# Side-chain swaps in a minibinder for a bacterial phosphatase-domain protein

A loop methionine, two positions away from a phenylalanine, marks the binding site on this bacterial tyrosine-specific protein phosphatase domain-containing protein. A 65-residue minibinder meets the site with its first and third helices. All structures and outcomes here are model predictions, untested by experiment.

Target sequence: MNIVCLDDAGCLFLSPKIEDWRYVEEHGITVVIDLEGDVDRDIPTLPNHVLYIYFPIYDEELPDMAKLHGVARMAASLVAAGHRVLSHCGMGFNRSALLAGLILVYMGMEGKDAIELLRGRRPGALFNQIFADYLLGLPAGGPHALT

Starting binder: SLSKKQIRDIHDIKREYKKPFKFLGIKNEEADRMLNDIYLMALAGKITASEAMDMLDELILEFIN

Computed backbone of the complex, before any changes:
Amino acid sequence: MNIVCLDDAGCLFLSPKIEDWRYVEEHGITVVIDLEGDVDRDIPTLPNHVLYIYFPIYDEELPDMAKLHGVARMAASLVAAGHRVLSHCGMGFNRSALLAGLILVYMGMEGKDAIELLRGRRPGALFNQIFADYLLGLPAGGPHALT
Amino acid sequence: SLSKKQIRDIHDIKREYKKPFKFLGIKNEEADRMLNDIYLMALAGKITASEAMDMLDELILEFIN
Repeated sequence: MNIVCLDDAGCLFLSPKIEDWRYVEEHGITVVIDLEGDVDRDIPTLPNHVLYIYFPIYDEELPDMAKLHGVARMAASLVAAGHRVLSHCGMGFNRSALLAGLILVYMGMEGKDAIELLRGRRPGALFNQIFADYLLGLPAGGPHALT
Repeated sequence: SLSKKQIRDIHDIKREYKKPFKFLGIKNEEADRMLNDIYLMALAGKITASEAMDMLDELILEFIN
């Protein structure tokens, strides 16, 4: 299971489908956002331990971007608070990278730079051009940062 | 023996990993042969679907620049 770190502080991660929660625990990850159409098995049940968000989306056209932005803002806030956050989908190329790109933008990165980072850390990331084009249009801090 | 779901997951991996190959410009008969070998090992039950993806990720790194 290939878990990729996306930031210098070691707080934002990208991966394919979770096969073994031990890999998640070894990275100190306690916030998991699952975008795959098949919900993860064996989600940890210890109270106050893992925040798990399930939001299945297609790897085709843009999803409900209002919801995805909401998830990304919450995730960016959790990263700023010192939590370690995983964005995952089936194979870790497009859906999870779209969300991770949004999180990076809300953390202060321009969409262009988020794409370059994602593609450098996960070769082949954002081969879905619709997702890449959406991120490309975003200013640092998100769509409303200039107002 | 593999379940129907496991077989479907392995077929999905082969189909979907050709897309990042194409995006990255990997046009190499050796890379294509190795992708097919990984697929066949998974289909034979010699490796899991997850192990196949790990091997395919390493294969991508080997054939990009």

Each round is compared with the parent sequence, the best design up to that point. Target residues are labelled as such; all others belong to the binder.

## Round 1: Leu17, Asn20 and Ser54

With leucine in place of Tyr17, asparagine in place of Pro20 and serine in place of Asp54, predicted affinity falls sharply. No reliable binding arrangement emerges. In the parent, Tyr17 and Pro20 of helix 1 cover target Met91, Phe93 and Phe127, while Asp54 of helix 3 hydrogen-bonds to the backbone of target Met1. Any of these could be missed.

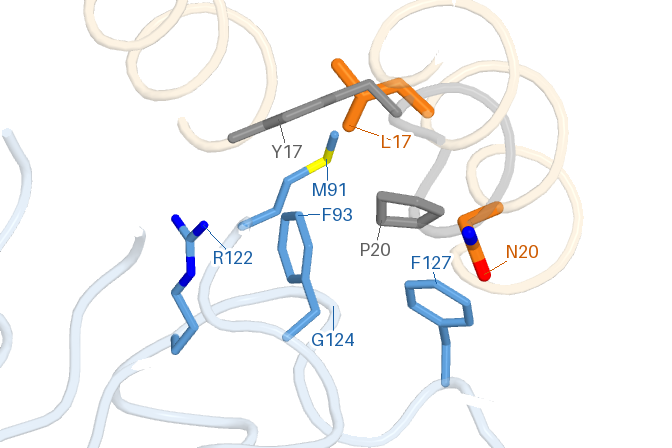
Asn20 and Leu17 overlaid on the parent pose near target Met91, Phe93 and Phe127, with old side chains gray, new ones orange and target residues blue. Only one of the repeated predictions is pictured each time, with dashes for its possible hydrogen bonds; a bond that most other predictions lack is treated as absent in the text.

## Round 2: Gln16, Gln24 and Met64

Glutamine in place of both Glu16 and Leu24, with methionine in place of Ile64, ranks far worse. The model cannot place this variant with confidence. Glu16 normally rests on target Met91, and Leu24 and Ile64 share target Pro123, a nonpolar ring that may suit a polar amide poorly.

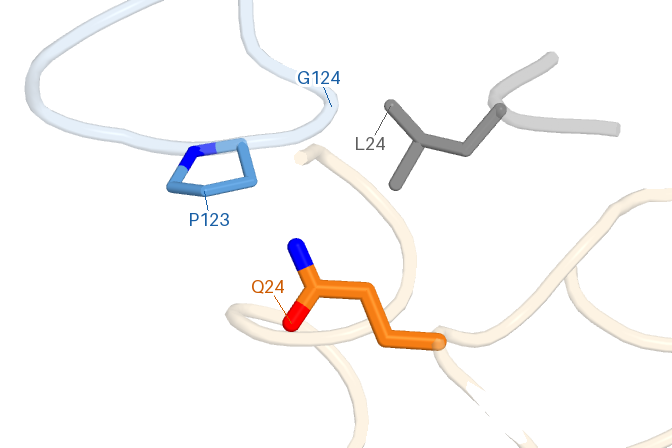
Gln24 overlaid on the parent pose beside target Pro123 and Gly124.

## Round 3: Pro4 and Ile53

Proline in place of Lys4 and isoleucine in place of Met53 are computed to be unfavorable. Position 4 has no lasting target contact either way, and position 53 trades a faint touch on target Gly90 and Met91 for one on target Pro16. These contacts explain little, though proline could disturb helix 1.

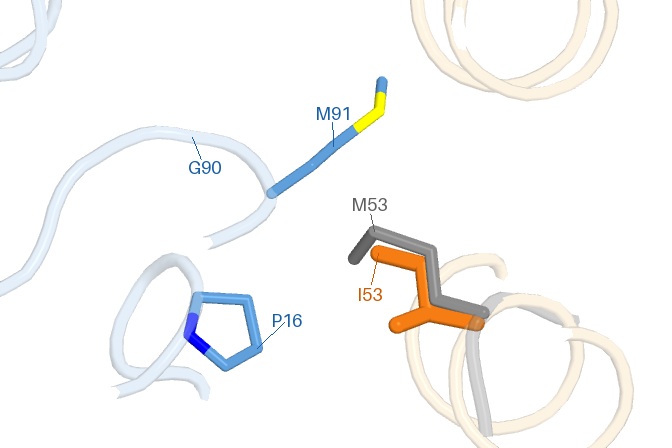
Isoleucine in place of Met53, with target Pro16, Gly90 and Met91.

## Round 4: Met50, Gln55 and Glu61

Predicted affinity rises with methionine in place of Ser50, glutamine in place of Met55 and glutamate in place of Leu61, all in helix 3. Position 50 gives up a hydrogen bond to target Glu19 but still lies against it and now reaches target Met1. That wider packing may be the gain, since position 55 makes no consistent contact and Glu61 only grazes target Pro123, where leucine packed. All three swaps enter the parent sequence.

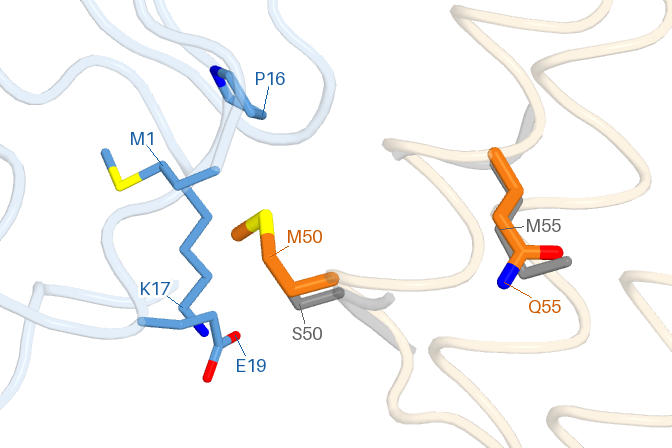
The Met50 and Gln55 swaps, with target Met1, Pro16, Lys17 and Glu19.

## Round 5: Phe17, Glu50 and Val60

Phenylalanine in place of Tyr17, glutamate in place of Met50 and valine in place of Ile60 rank far worse. The binding mode becomes uncertain. The swaps remove a hydroxyl that hydrogen-bonds to target Arg122 in this parent and put an acid where it could repel target Glu19. Ile60 only brushes target Pro123.

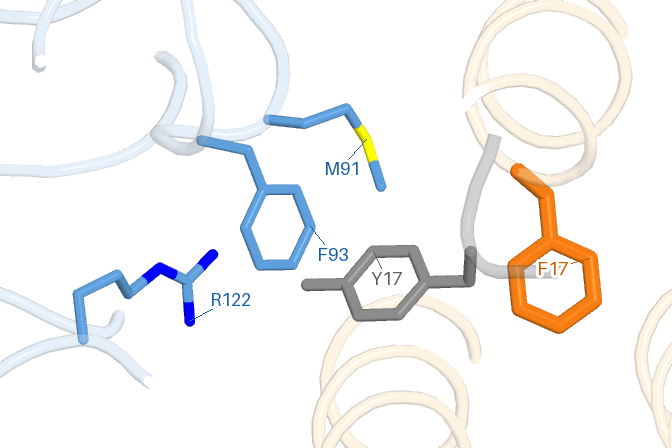
Phenylalanine in place of Tyr17, with target Met91, Phe93 and Arg122.

## Round 6: Val13, Glu19 and Arg61

Valine in place of Ile13, glutamate in place of Lys19 and arginine in place of Glu61 are expected to hurt. Arg61 gains packing on target Pro123 and a hydrogen bond to the backbone of target Arg121, and position 19 stays on target Phe127. Helix 1, however, appears to loosen: Val13 scarcely reaches target Met91, Tyr17 leaves it, and Lys5 loses its salt bridge to target Asp38.

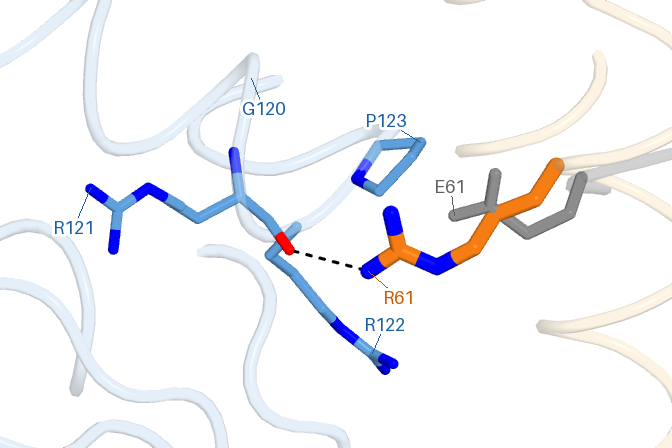
Arginine in place of Glu61, beside target Gly120, Arg121, Arg122 and Pro123.

## Round 7: Arg5, Ile16 and Phe50

Arginine in place of Lys5, isoleucine in place of Glu16 and phenylalanine in place of Met50 leave the ranking about level. Arg5 keeps the salt bridge, and Ile16 holds target Met91 without placing a like charge near target Asp59. Phe50 lies along target Lys17, Ile18 and Glu19, but Asp54 loses its bond to target Met1 and nears target Glu19. Gains and losses may cancel, and the parent stays.

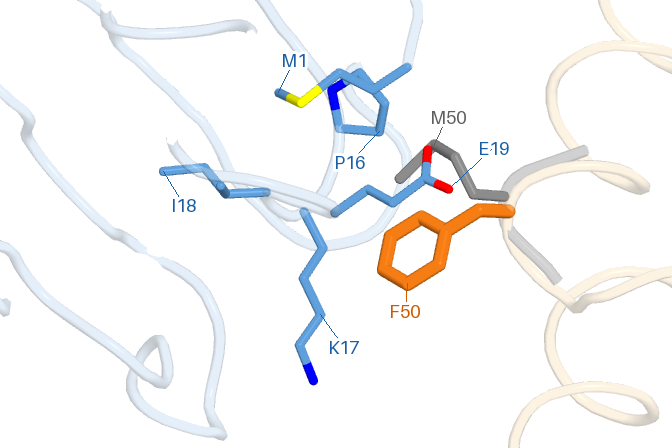
Phenylalanine in place of Met50, with target Met1 and Pro16 through Glu19.

## Round 8: Leu19, Tyr20 and Tyr60

Leucine in place of Lys19, with tyrosine in place of both Pro20 and Ile60, is computed to be strongly unfavorable. No dependable complex is predicted. Lys19 and Pro20 both lean on target Phe127, and tyrosine may be too bulky for the space proline fills against target Phe93.

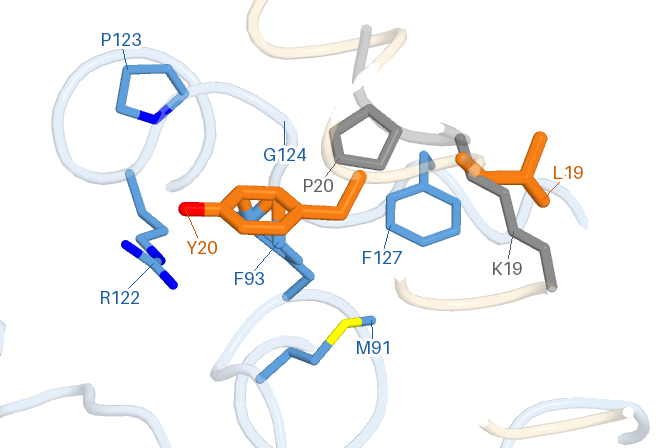
The Tyr20 and Leu19 swaps, with target Phe93, Gly124 and Phe127.

## Round 9: Phe19, Asp20 and Arg60

For phenylalanine in place of Lys19, aspartate in place of Pro20 and arginine in place of Ile60, predicted affinity falls steeply. The binder's position is again unresolved. Burying a carboxylate against target Phe93 and Phe127 is a plausible cost, though the other swaps may contribute.

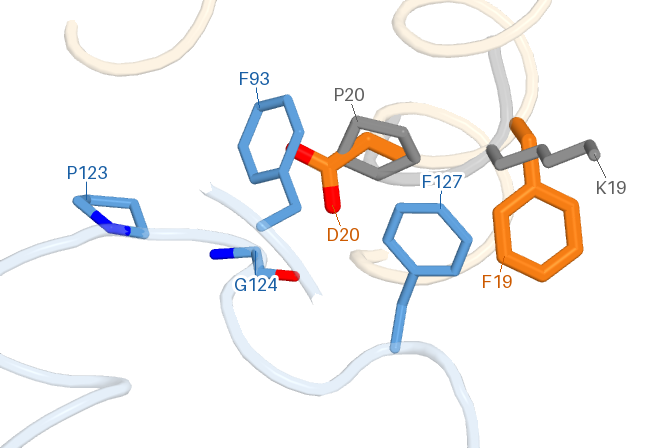
Asp20 and Phe19 overlaid on the parent pose near target Phe93 and Phe127.

## Round 10: Ala13, Phe17 and Glu50

Alanine in place of Ile13, phenylalanine in place of Tyr17 and glutamate in place of Met50 rank far below the parent. No trustworthy pose is found. Alanine offers target Met91 less surface, but the pair shared with round 5, which removes a hydroxyl and adds an acid near target Glu19, is the stronger suspect.

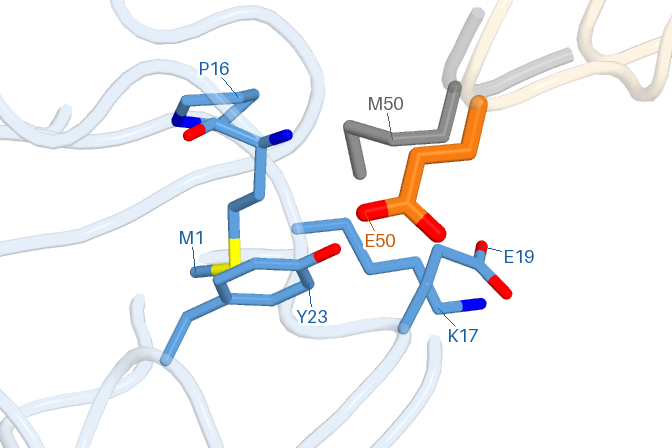
Glu50 overlaid on the parent pose near target Met1, Lys17 and Glu19.

## Round 11: Arg5, Phe17 and Ala61

Arginine in place of Lys5, phenylalanine in place of Tyr17 and alanine in place of Glu61 are expected to hurt considerably. Phe17 still covers target Met91 and Phe93 but cannot hydrogen-bond to target Arg122. Arg5 loses the salt bridge and sits near like charges on target Lys17 and Arg41, while Ala61 has no steady contact. Because Arg5 is tolerated in round 7 and every Phe17 variant fares badly, the hydroxyl may matter.

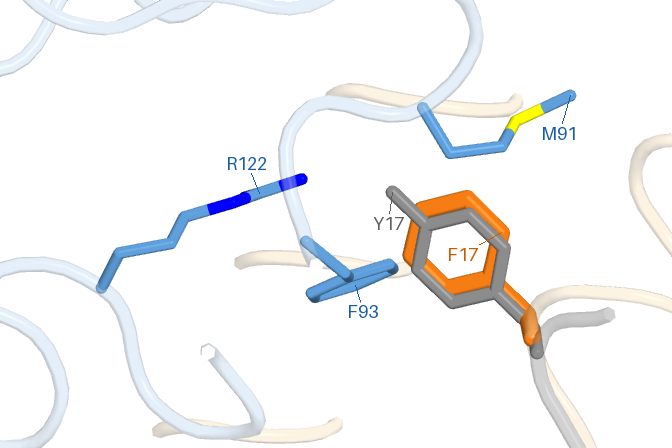
Phenylalanine in place of Tyr17, beside target Met91, Phe93 and Arg122.

## Round 12: Leu20 and Leu23

With leucine in place of both Pro20 and Phe23, the design ranks far worse. Leu20 adds target Gly124 to proline's contacts, but Leu23 keeps only target Phe127, losing target Arg119 and Gly124. Tyr17 parts from target Met91 and Arg122, and Lys19 from target Phe127. Nonpolar character alone seems insufficient without the right shape.

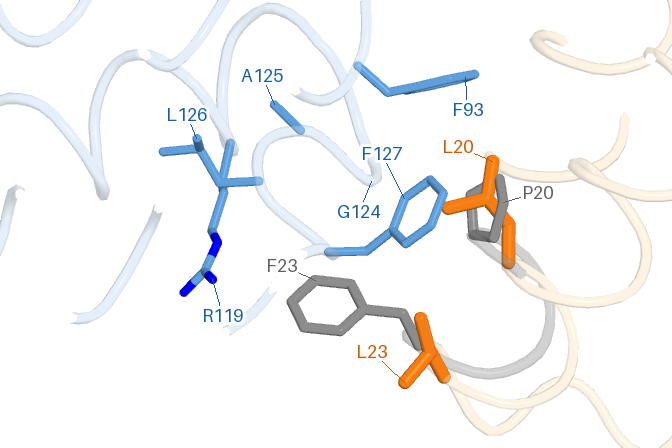
The Leu20 and Leu23 swaps, with target Phe93, Arg119, Gly124 and Phe127.

## Round 13: Arg5, Ile53 and Trp64

Predicted affinity falls a long way with arginine in place of Lys5, isoleucine in place of Met53 and tryptophan in place of Ile64. Trp64 stays on target Pro123, but position 5 loses target Asp38 and position 53 loses this parent's packing on target Pro16 and Met91. As in round 3, isoleucine may lack methionine's reach.

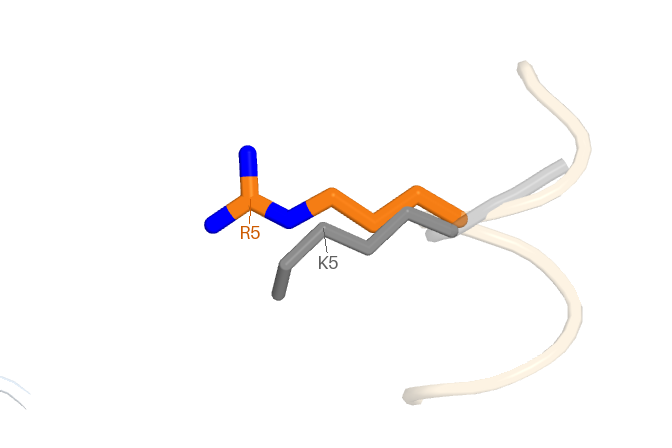
Arginine in place of Lys5, with the old binder overlaid on the new pose and no target residue near enough to draw.

## Round 14: Tyr13, Val19 and Tyr20

Tyrosine in place of both Ile13 and Pro20, with valine in place of Lys19, is computed to be highly unfavorable. The model settles on no clear pose. Two large rings where compact residues met target Met91, Phe93 and Phe127 could crowd helix 1 off the surface.

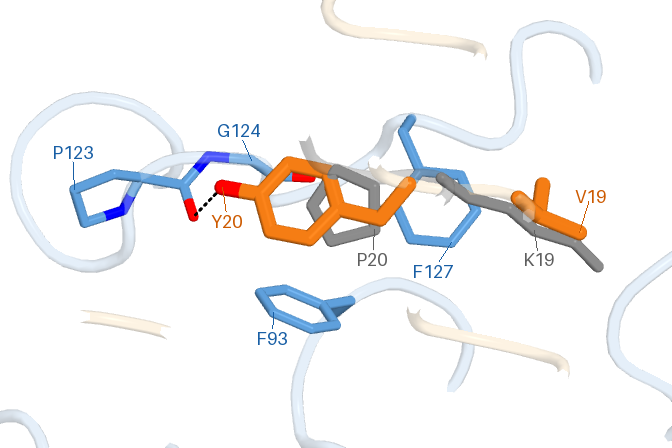
The Tyr20 and Val19 swaps, with target Phe93, Gly124 and Phe127.

## Round 15: Val13 and Val20

Valine in place of both Ile13 and Pro20 ranks better. Val13 retains target Met91, Val20 retains target Phe93 and Phe127, and Glu16 newly packs against both rings. Valine is close to proline in size and restores a backbone NH, which may let helix 1 seat more snugly, although neither swap is tested alone. Both join the parent sequence.

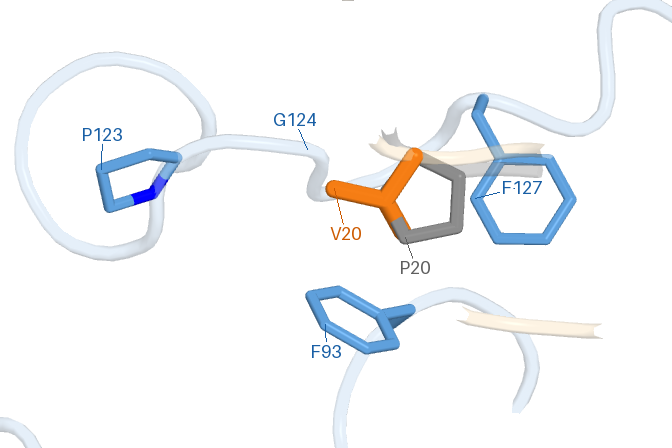
Valine in place of Pro20, with target Phe93, Pro123, Gly124 and Phe127.

## Round 16: Ser20, Glu23 and Ser57

Serine in place of both Val20 and Asp57, with glutamate in place of Phe23, is expected to hurt badly. The placement is too uncertain to read new contacts. Two nonpolar partners of target Phe127 turn polar, and serine cannot reproduce the salt bridge to target Arg122 made by Asp57, which also hydrogen-bonds to target Asn2.

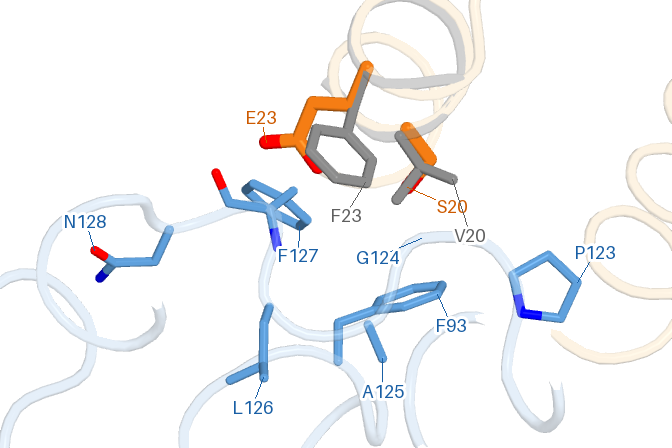
Glu23 and Ser20 overlaid on the parent pose near target Phe93, Gly124 and Phe127.

## Round 17: Ser16 and Asp23

Predicted affinity falls with serine in place of Glu16 and aspartate in place of Phe23. Ser16 keeps target Met91 but misses target Phe93 and Phe127, and Asp23 retains only target Phe127. The lost packing apparently outweighs both the removal of a like charge near target Asp59 and a new contact between Val20 and target Gly124.

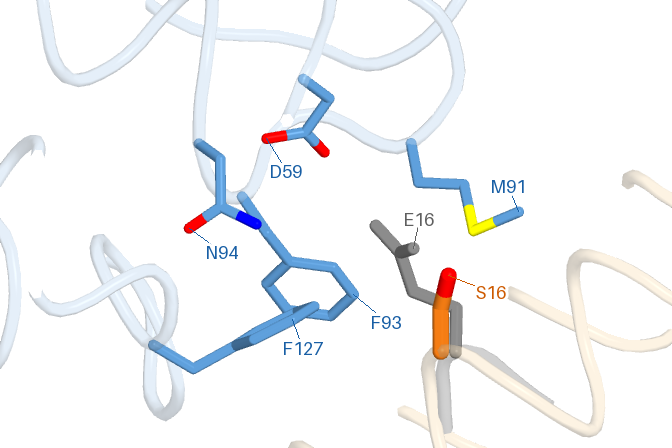
Serine in place of Glu16, with target Asp59, Met91, Phe93 and Phe127.

## Round 18: Ala13 and Glu49

Alanine in place of Val13 and glutamate in place of Ala49 are computed to be roughly neutral. Ala13 only skims target Met91. Position 49, previously without a steady partner, forms a salt bridge to target Lys17 but lies near target Glu19, whose repulsion may offset it. Neither swap is kept.

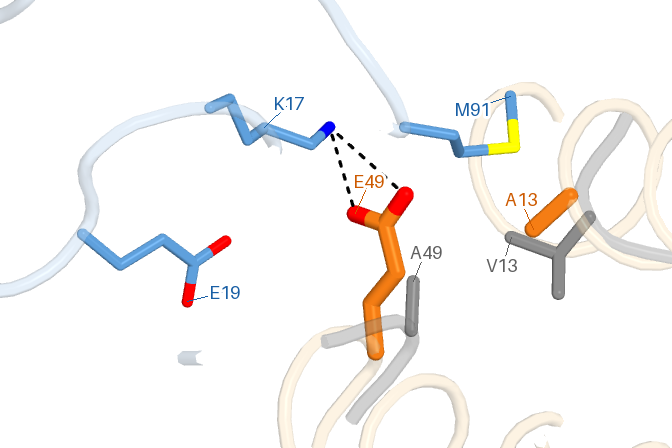
The Ala13 and Glu49 swaps, with target Lys17, Glu19 and Met91.

## What the target wants from a binder

The best design is that of round 15, which carries Val13, Val20, Met50, Gln55 and Glu61. It ranks far better than the start, and its interface is predicted with confidence.

Final binder: SLSKKQIRDIHDVKREYKKVFKFLGIKNEEADRMLNDIYLMALAGKITAMEAMDQLDELIEEFIN

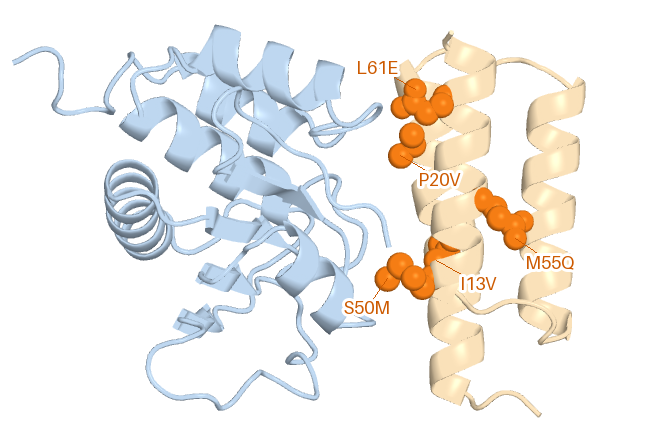
The final complex, with the target pale blue, the binder pale orange and side chains that differ from the start as orange spheres.

The predictions favor a close-fitting helix 1 across target Met91, Phe93 and Phe127. That means compact nonpolar residues at 13 and 20, side chains long enough to pack at 16 and 19, and phenylalanine at 23 to span target Arg119, Gly124 and Phe127. Tyrosine appears preferable at 17, although the final model shows only its packing on target Phe93.

Around this core, the models favor nonpolar Leu24 and Ile64 on target Pro123, a sizeable hydrophobic residue at 50 and methionine at 53. Lys5 pairs with target Asp38, Asp54 with the backbone of target Met1, and Asp57 with target Asn2 and Arg122.

The predictions disfavor larger or polar residues at 20, loss of the ring at 23, and an acid at 50 beside target Glu19. Every swap is made alongside others, so these preferences remain inferences.